A minibinder against a 2Fe-2S ferredoxin domain

The surface covered by the binder centered on a short target helix, where methionines, a valine and an isoleucine lay among glutamates. Beside it were a loop rich in cysteine and glycine and a tail ending in phenylalanine. The target was a 2Fe-2S ferredoxin-type domain-containing protein from Gammaproteobacteria, and the binder was a helical protein of 86 residues. All structures and binding effects described here were predicted by computation, not measured in a laboratory.

Target sequence: MATVKYILEDGSEVLIEADVGQNLMQLALDNNLDGIEGACGGSCMCGTCHVLIESVKGKQLEERDEMETVIIEMEIDELAPINSRLGCQITIQEGMESITARIANLSNF

Starting binder sequence: NEFKKLAKEKALKYEKKFRKAFRLFSKRISLKDKAALRMFVIILLQRALRPYYKEAKKLADEVFEKIKNIESEEEVFEAFMNALIN

Predicted complex (target, then binder):
Amino acid sequence: MATVKYILEDGSEVLIEADVGQNLMQLALDNNLDGIEGACGGSCMCGTCHVLIESVKGKQLEERDEMETVIIEMEIDELAPINSRLGCQITIQEGMESITARIANLSNF
Amino acid sequence: NEFKKLAKEKALKYEKKFRKAFRLFSKRISLKDKAALRMFVIILLQRALRPYYKEAKKLADEVFEKIKNIESEEEVFEAFMNALIN
């Protein structure tokens, strides 16, 4: 079990306890958080779940792959910061203690 | 037929964005990675044609079949656009 802190667009913070196997996109949707749509229609990498990872305690995240990077850069129209991730690509694993994720506003389409 | 009209309108609206997207894909991944290319086309069209996700995926599969053997970045983008407009 890990604690996920979401920082919303208005700066407010929400803490949610997550089970191993949940991803950051679905966790936010299940808790009705604003700013993440998850409207992928089956493509898993639609760009509507963009977050900025601000801290990780415990087991660290896997590195972003090149397709995730292309999708992020296509949306933000600039080089993707190293901490830019798609929430649907981050699954809670054993050994993760906490993750802080800032919800990013993607509206380039 | 109504969906095809919408797809043409979005293709013309997003032409520059699609050109940049294919440039990014070609540089970061490879046009030779057919599985990645198919996924990329699905993502592009589902984004452009929200909320018609099933229709967009079907169109993406049709478009992918037309572009999958093209190895030139310029040619693949032109073929992608032609498939949406015509």

The binder met this surface mainly through its first two helices. Each mutant was made from the template, the best design up to that point, and compared with it. All mutations were in the binder, and residues of the target are marked as such.

The mutant Y14→W/F18→Y/M39→W/R47→F gave a large predicted loss, with no reliable bound structure. In the template, Y14 and F18 on helix 1 lay against target F109, while M39 on helix 2 had no stable partner. R47, also on helix 2, touched target F109, hydrogen-bonded to the backbone of target C46 and formed a salt bridge with target E75. Phenylalanine could make neither polar interaction, a plausible cause, though the other mutations may have contributed.

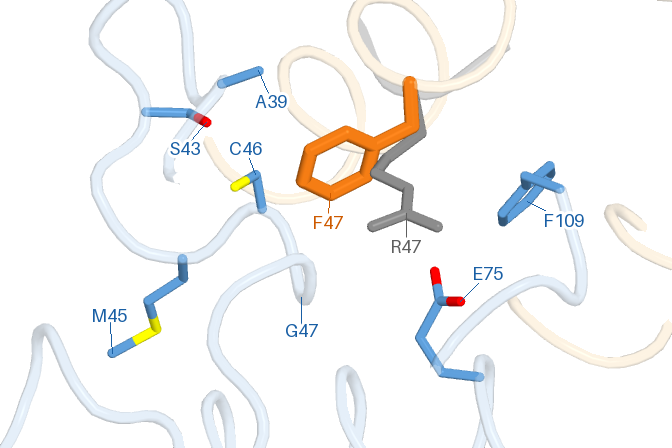
R47→F laid onto the template's pose near target C46, E75 and F109, with the old side chain gray, the new one orange and target residues blue. Only one of the repeated predictions is pictured each time, with dashes for its possible hydrogen bonds; some don't hold up in repeat predictions, and the text doesn't count them.

R28→Y, on helix 1, improved predicted binding. Arginine had formed salt bridges with target E66 and E73 and rested on target T69 and V70. Tyrosine gave up the bridges but lay across target T69, V70 and E73, with a hydrogen bond to E73. Elsewhere, binder K17 gained a salt bridge to target E75, and binder R50 lost one to target E37. A ring with a polar tip seemed to suit this partly nonpolar patch better than a flexible charge. This mutant became the template.

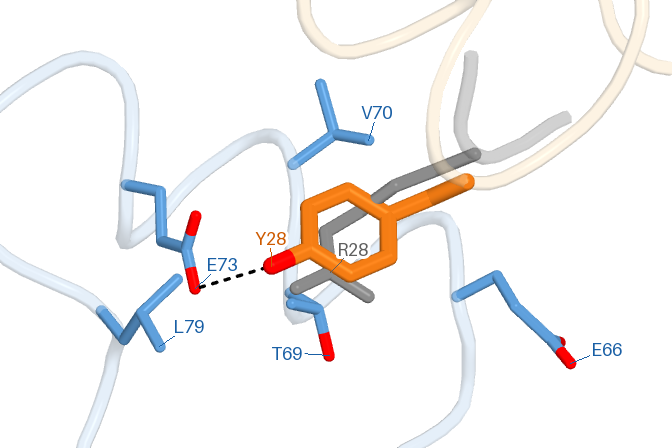
R28→Y beside target E66, T69, V70 and E73.

Predicted affinity was higher for A21→G/R50→Y/Y53→H/A79→I. R50, in the loop after helix 2, had only grazed target F109, whereas tyrosine settled against target A39. Glycine at 21 on helix 1 gave up most of alanine's contact with target M74, and histidine at 53 on helix 3 loosened the contact with target G41. Position 79, on helix 4, had no stable partner before or after. The new tyrosine contact may have helped, but no mutation was tested alone. All four were carried into the new template.

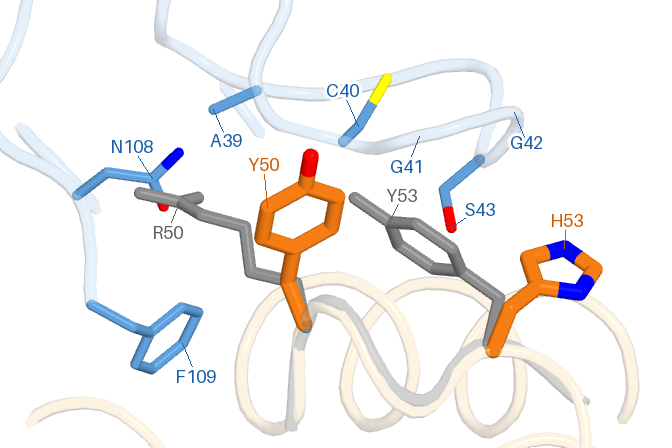
R50→Y and Y53→H near target A39, C40, G41 and F109.

K17→V/F18→Y/K20→E/Y28→N, all on helix 1, was predicted to be very harmful, and no dependable complex emerged. Valine could not replace the salt bridge from K17 to target E75, and asparagine lacked the ring that had covered target T69 and V70. K20 had donated hydrogen bonds to the backbone of target E73 and I76, so glutamate removed a donor and brought negative charge to an acidic region. Any of these could have mattered.

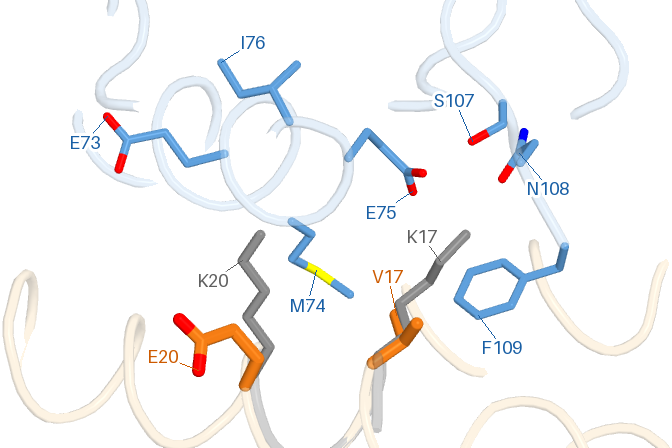
K17→V and K20→E laid onto the template's pose near target E73, M74, E75 and I76.

Predicted binding was also sharply reduced by K10→R/F18→Q/K20→S/A48→I, whose placement on the target was uncertain. F18 and the helix 2 residue A48 had both pressed against target F109, which K10 on helix 1 only brushed. Glutamine made this pocket more polar, isoleucine may have crowded it, and serine was probably too short for the hydrogen bonds of K20.

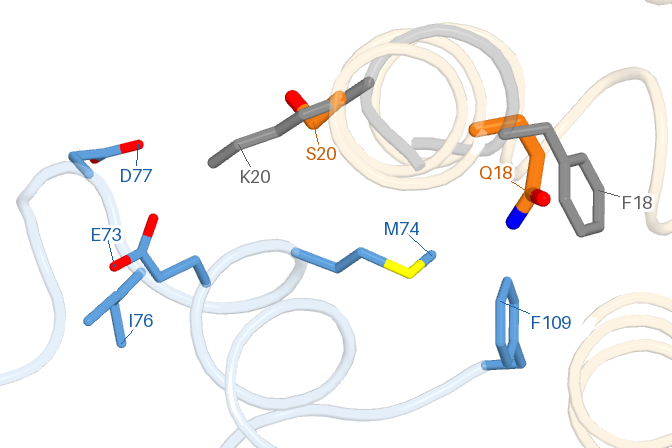
K20→S and F18→Q laid onto the template's pose near target E73, I76 and F109.

K20→W/L24→Q/Y28→H/A36→I was computed to be unfavorable. L24, on helix 1, had covered target V70, E73 and M74, but glutamine kept only a hydrogen bond to E73. Tryptophan at 20 retained its bond to the target E73 backbone and moved from target M74 toward D77, E78 and L79. Histidine preserved much of the role of Y28, and position 36 on helix 2 remained marginal. Reduced cover of the nonpolar patch may explain the result, along with loss of the salt bridge from K17 to target E75.

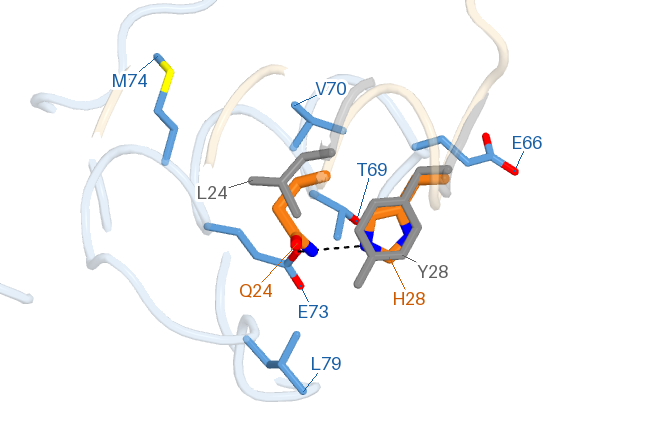
Y28→H and L24→Q beside target T69, V70, E73 and M74.

On its own, K17→L produced a large predicted loss. Leucine still lay against target M74 and F109, as the lysine's hydrocarbon stem had, but no longer engaged target E75. Some helix 2 contacts with target M67 and I71 also went. The most direct inference was that this position needed a positive tip as well as a nonpolar stem.

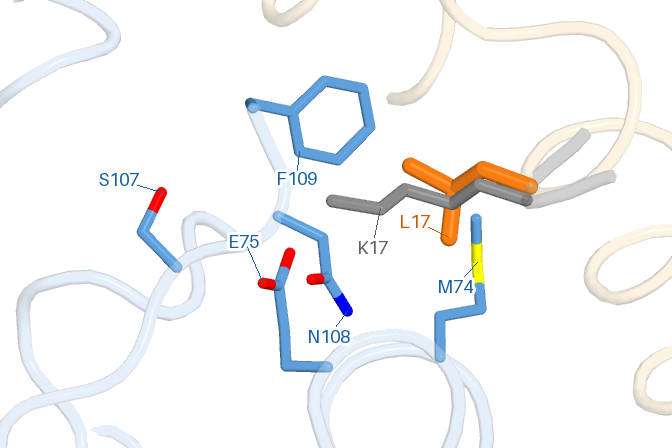
K17→L among target M74, E75 and F109.

With G21→T, predicted affinity was far lower. Threonine made real contact with target M74, which glycine had only skimmed. However, binder K20 traded its hold on target M74 and the E73 backbone for a salt bridge to target D77, and K17 lost its bridge to target E75. Alanine had been accommodated here earlier, so the larger, branched side chain probably disturbed the fit of helix 1. An added contact could thus come at its neighbors' expense.

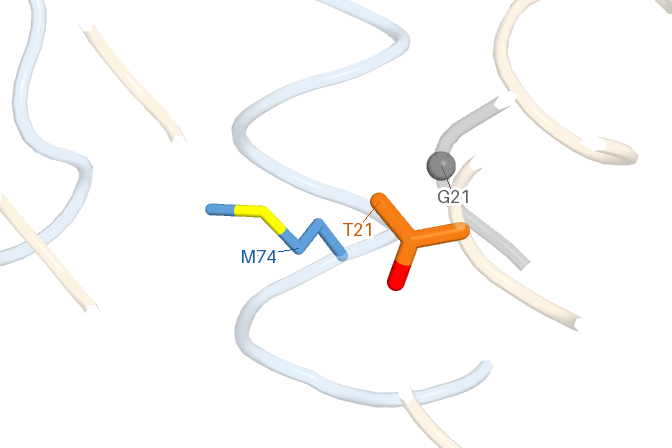
G21→T next to target M74.

K20→Q/L24→F/F25→P/R47→Y was computed to be highly unfavorable and yielded no trustworthy structure. F25 had contributed little contact, but proline, lacking a backbone hydrogen-bond donor, may have distorted helix 1. Tyrosine also removed the charge of R47, which in this template paired with target E75 and hydrogen-bonded to target N108. These effects could not be separated from the changes at 20 and 24.

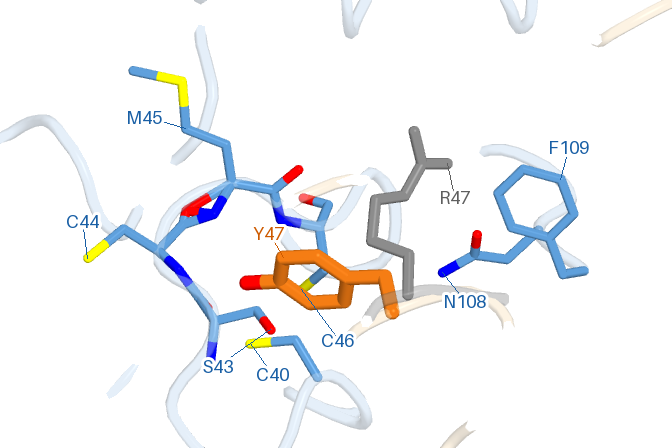
R47→Y laid onto the template's pose near target C46, N108 and F109.

K27→E left predicted binding essentially unchanged, and the template was kept. This helix 1 lysine had only grazed target L79, and glutamate found no lasting partner. The charge reversal was probably tolerated because it lay at the rim. Binder M39 also lost its contact with target M67, at no evident cost.

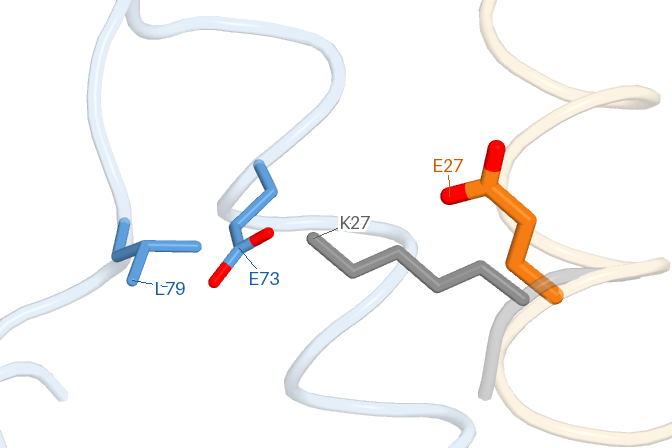
K27→E near target E73 and L79.

For K17→R/K20→E/F40→P/R47→K, predicted binding was greatly reduced and the complex could not be modelled with confidence. F40, on helix 2, had spanned target M67, V70, I71 and M74. Proline removed that broad nonpolar contact and risked bending the helix. Positions 17 and 47 stayed positive, but with altered geometry, while position 20 turned negative.

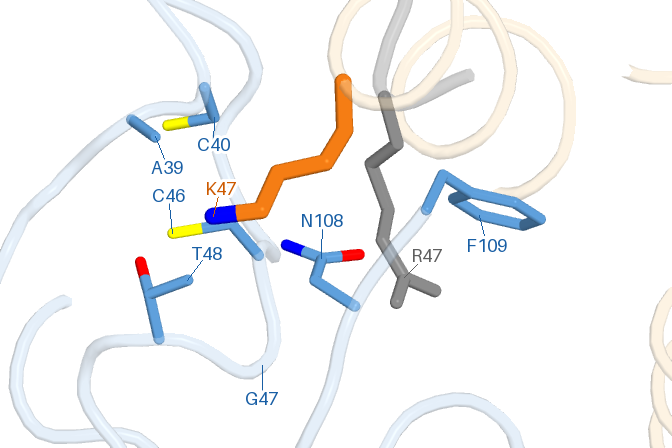
R47→K laid onto the template's pose near target C46, N108 and F109.

Y14→W alone was predicted to be harmful. Tryptophan touched target F109 just as tyrosine had, but binder F18, R47 and A48 all lost contact with it. The bigger ring apparently kept that phenylalanine from sitting in the pocket shared by the two helices.

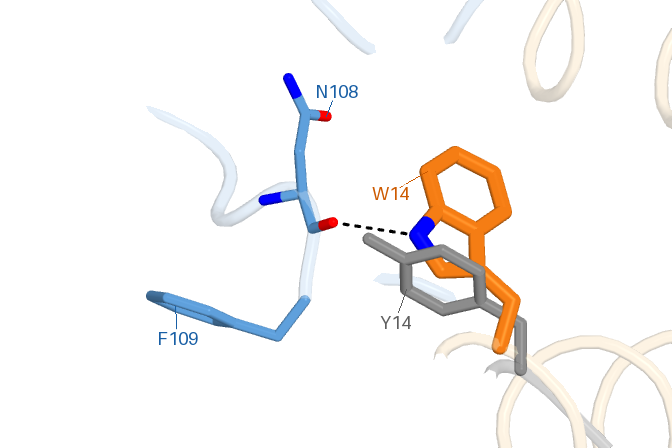
Y14→W beside target N108 and F109.

A large predicted loss followed G21→K/Q46→R/R47→K/A48→R, for which no convincing pose was found. Long, charged side chains replaced small ones facing target M74 and F109, and probably did not fit. Q46, on helix 2, had only brushed target S43, while lysine at 47 lacked arginine's broad hydrogen-bonding group. The general acidity of the target evidently did not make extra positive charge sufficient.

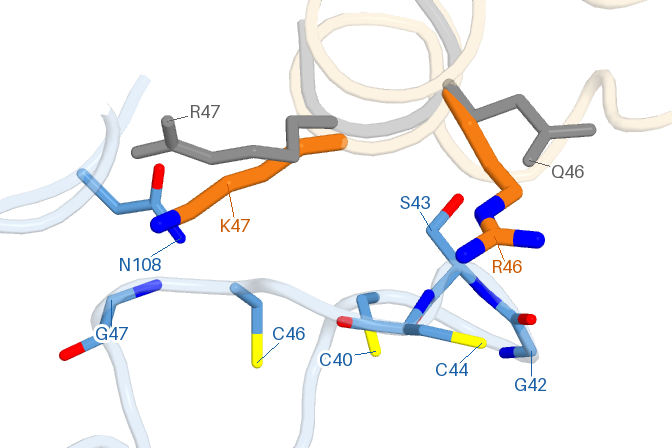
R47→K and Q46→R laid onto the template's pose near target S43, C46 and N108.

K20→R/F25→L/L44→Q/R47→A had much lower predicted affinity and no well-defined binding mode. The first two mutations preserved the general character of their side chains. Glutamine, however, put a polar group where L44 on helix 2 had met target M74, and alanine could reach neither target E75 nor N108. The helix 2 changes were therefore the likelier causes.

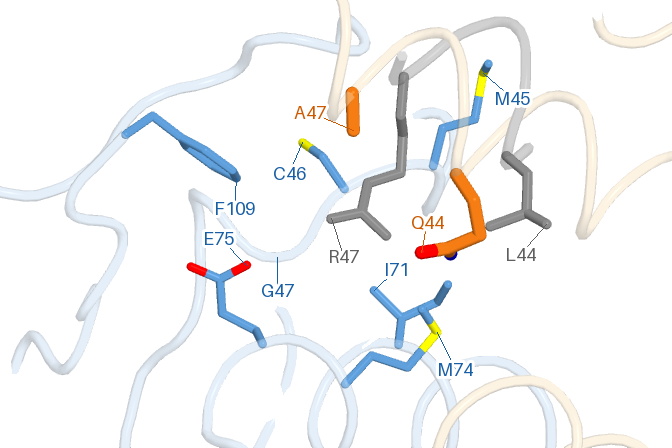
R47→A and L44→Q near target C46, M74, E75 and F109.

K20→R/M39→P/R47→D/A48→R was likewise predicted to be severely harmful, leaving the pose unresolved. Aspartate placed a negative charge where R47 had paired with target E75, inviting repulsion. Proline in helix 2 and a bulky arginine facing target F109 were further possible liabilities.

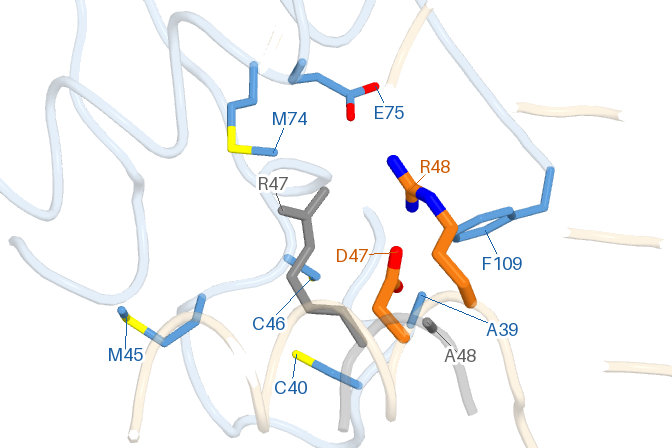
R47→D and A48→R near target C46, E75 and F109.

Y28→W/F40→Y/Q46→L/A48→L strongly reduced predicted binding and gave no credible complex. Tryptophan removed the hydroxyl from the ring that had bonded to target E73, while tyrosine added one to the nonpolar contact around target V70 and I71. Leucine at 48 may have crowded target F109. Without a reliable structure, these explanations remained conjecture.

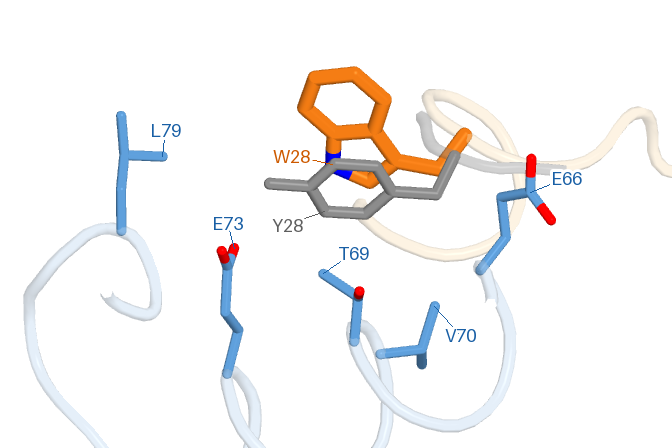
Y28→W laid onto the template's pose near target T69, V70 and E73.

I43→V, on helix 2, was predicted to be harmless, though it did not displace the template. The shorter side chain stayed against target M45 and let go of target M67 and I71. Those contacts seemed dispensable, perhaps because binder F40 covered the same residues.

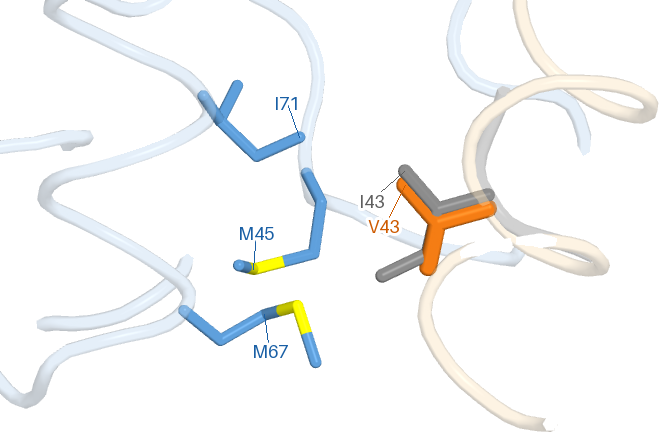
I43→V beside target M45, M67 and I71.

Predicted affinity stayed about level with F25→L, which was not adopted. Phenylalanine had only skimmed target M67 and V70. Leucine sat more firmly on target M67, while binder I43 lost touch with target M67 and I71. An aromatic ring appeared unnecessary here.

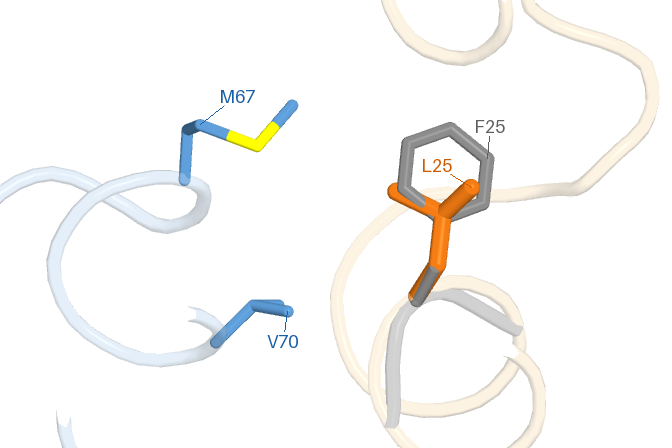
F25→L next to target M67 and V70.

K20→H/L24→I/M39→S/Q46→W was computed to be strongly unfavorable. Histidine remained on target M74 but lost the backbone hydrogen bonds to target E73 and I76. Isoleucine reached only target V70, giving up E73 and M74, and serine largely withdrew from target M67. Tryptophan gained contact with target S43, and binder K27 formed a salt bridge with target E73. These additions apparently could not offset the weakened grip on the target helix.

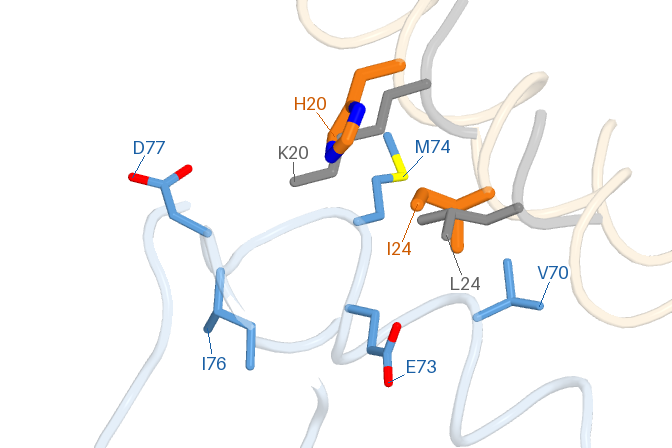
K20→H and L24→I beside target V70, E73, M74 and I76.

The best design overall carried A21→G/R28→Y/R50→Y/Y53→H/A79→I. Its predicted binding was much improved over the start, and its interface was modelled with confidence.

Final binder sequence: NEFKKLAKEKALKYEKKFRKGFRLFSKYISLKDKAALRMFVIILLQRALYPYHKEAKKLADEVFEKIKNIESEEEVFEIFMNALIN

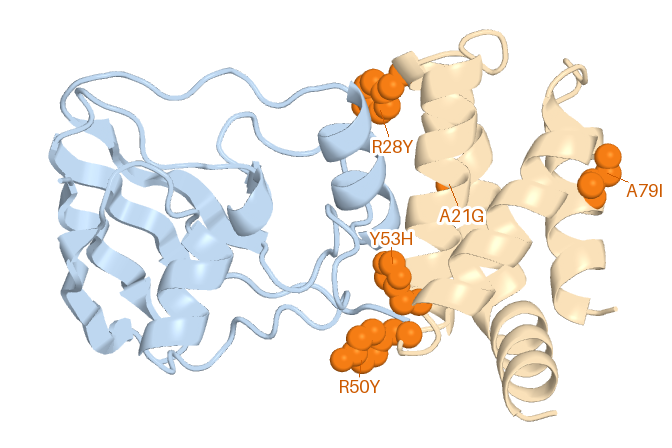
The final complex, with the target pale blue, the binder pale orange and the side chains that differ from the start as orange spheres.

For this target, the predictions favored nonpolar side chains at binder positions 24, 40 and 44 over the patch around target V70 and M74, with tyrosine at 28 reaching target E73 and a very small residue at 21. They favored a snug pocket of binder Y14, F18 and A48 around target F109, and lysine at 17 to pair with target E75. Binder K20 and R47 also appeared worth keeping for their polar bonds, and Y50 for its contact with target A39, although none was changed in isolation. Binder positions 25, 27 and 43 allowed some freedom. The predictions argued against added bulk at 14 or 21 and loss of the charge at 17, and, less directly, against prolines in the binding helices, polar groups on the nonpolar patch and acidic side chains facing target E73 to I76.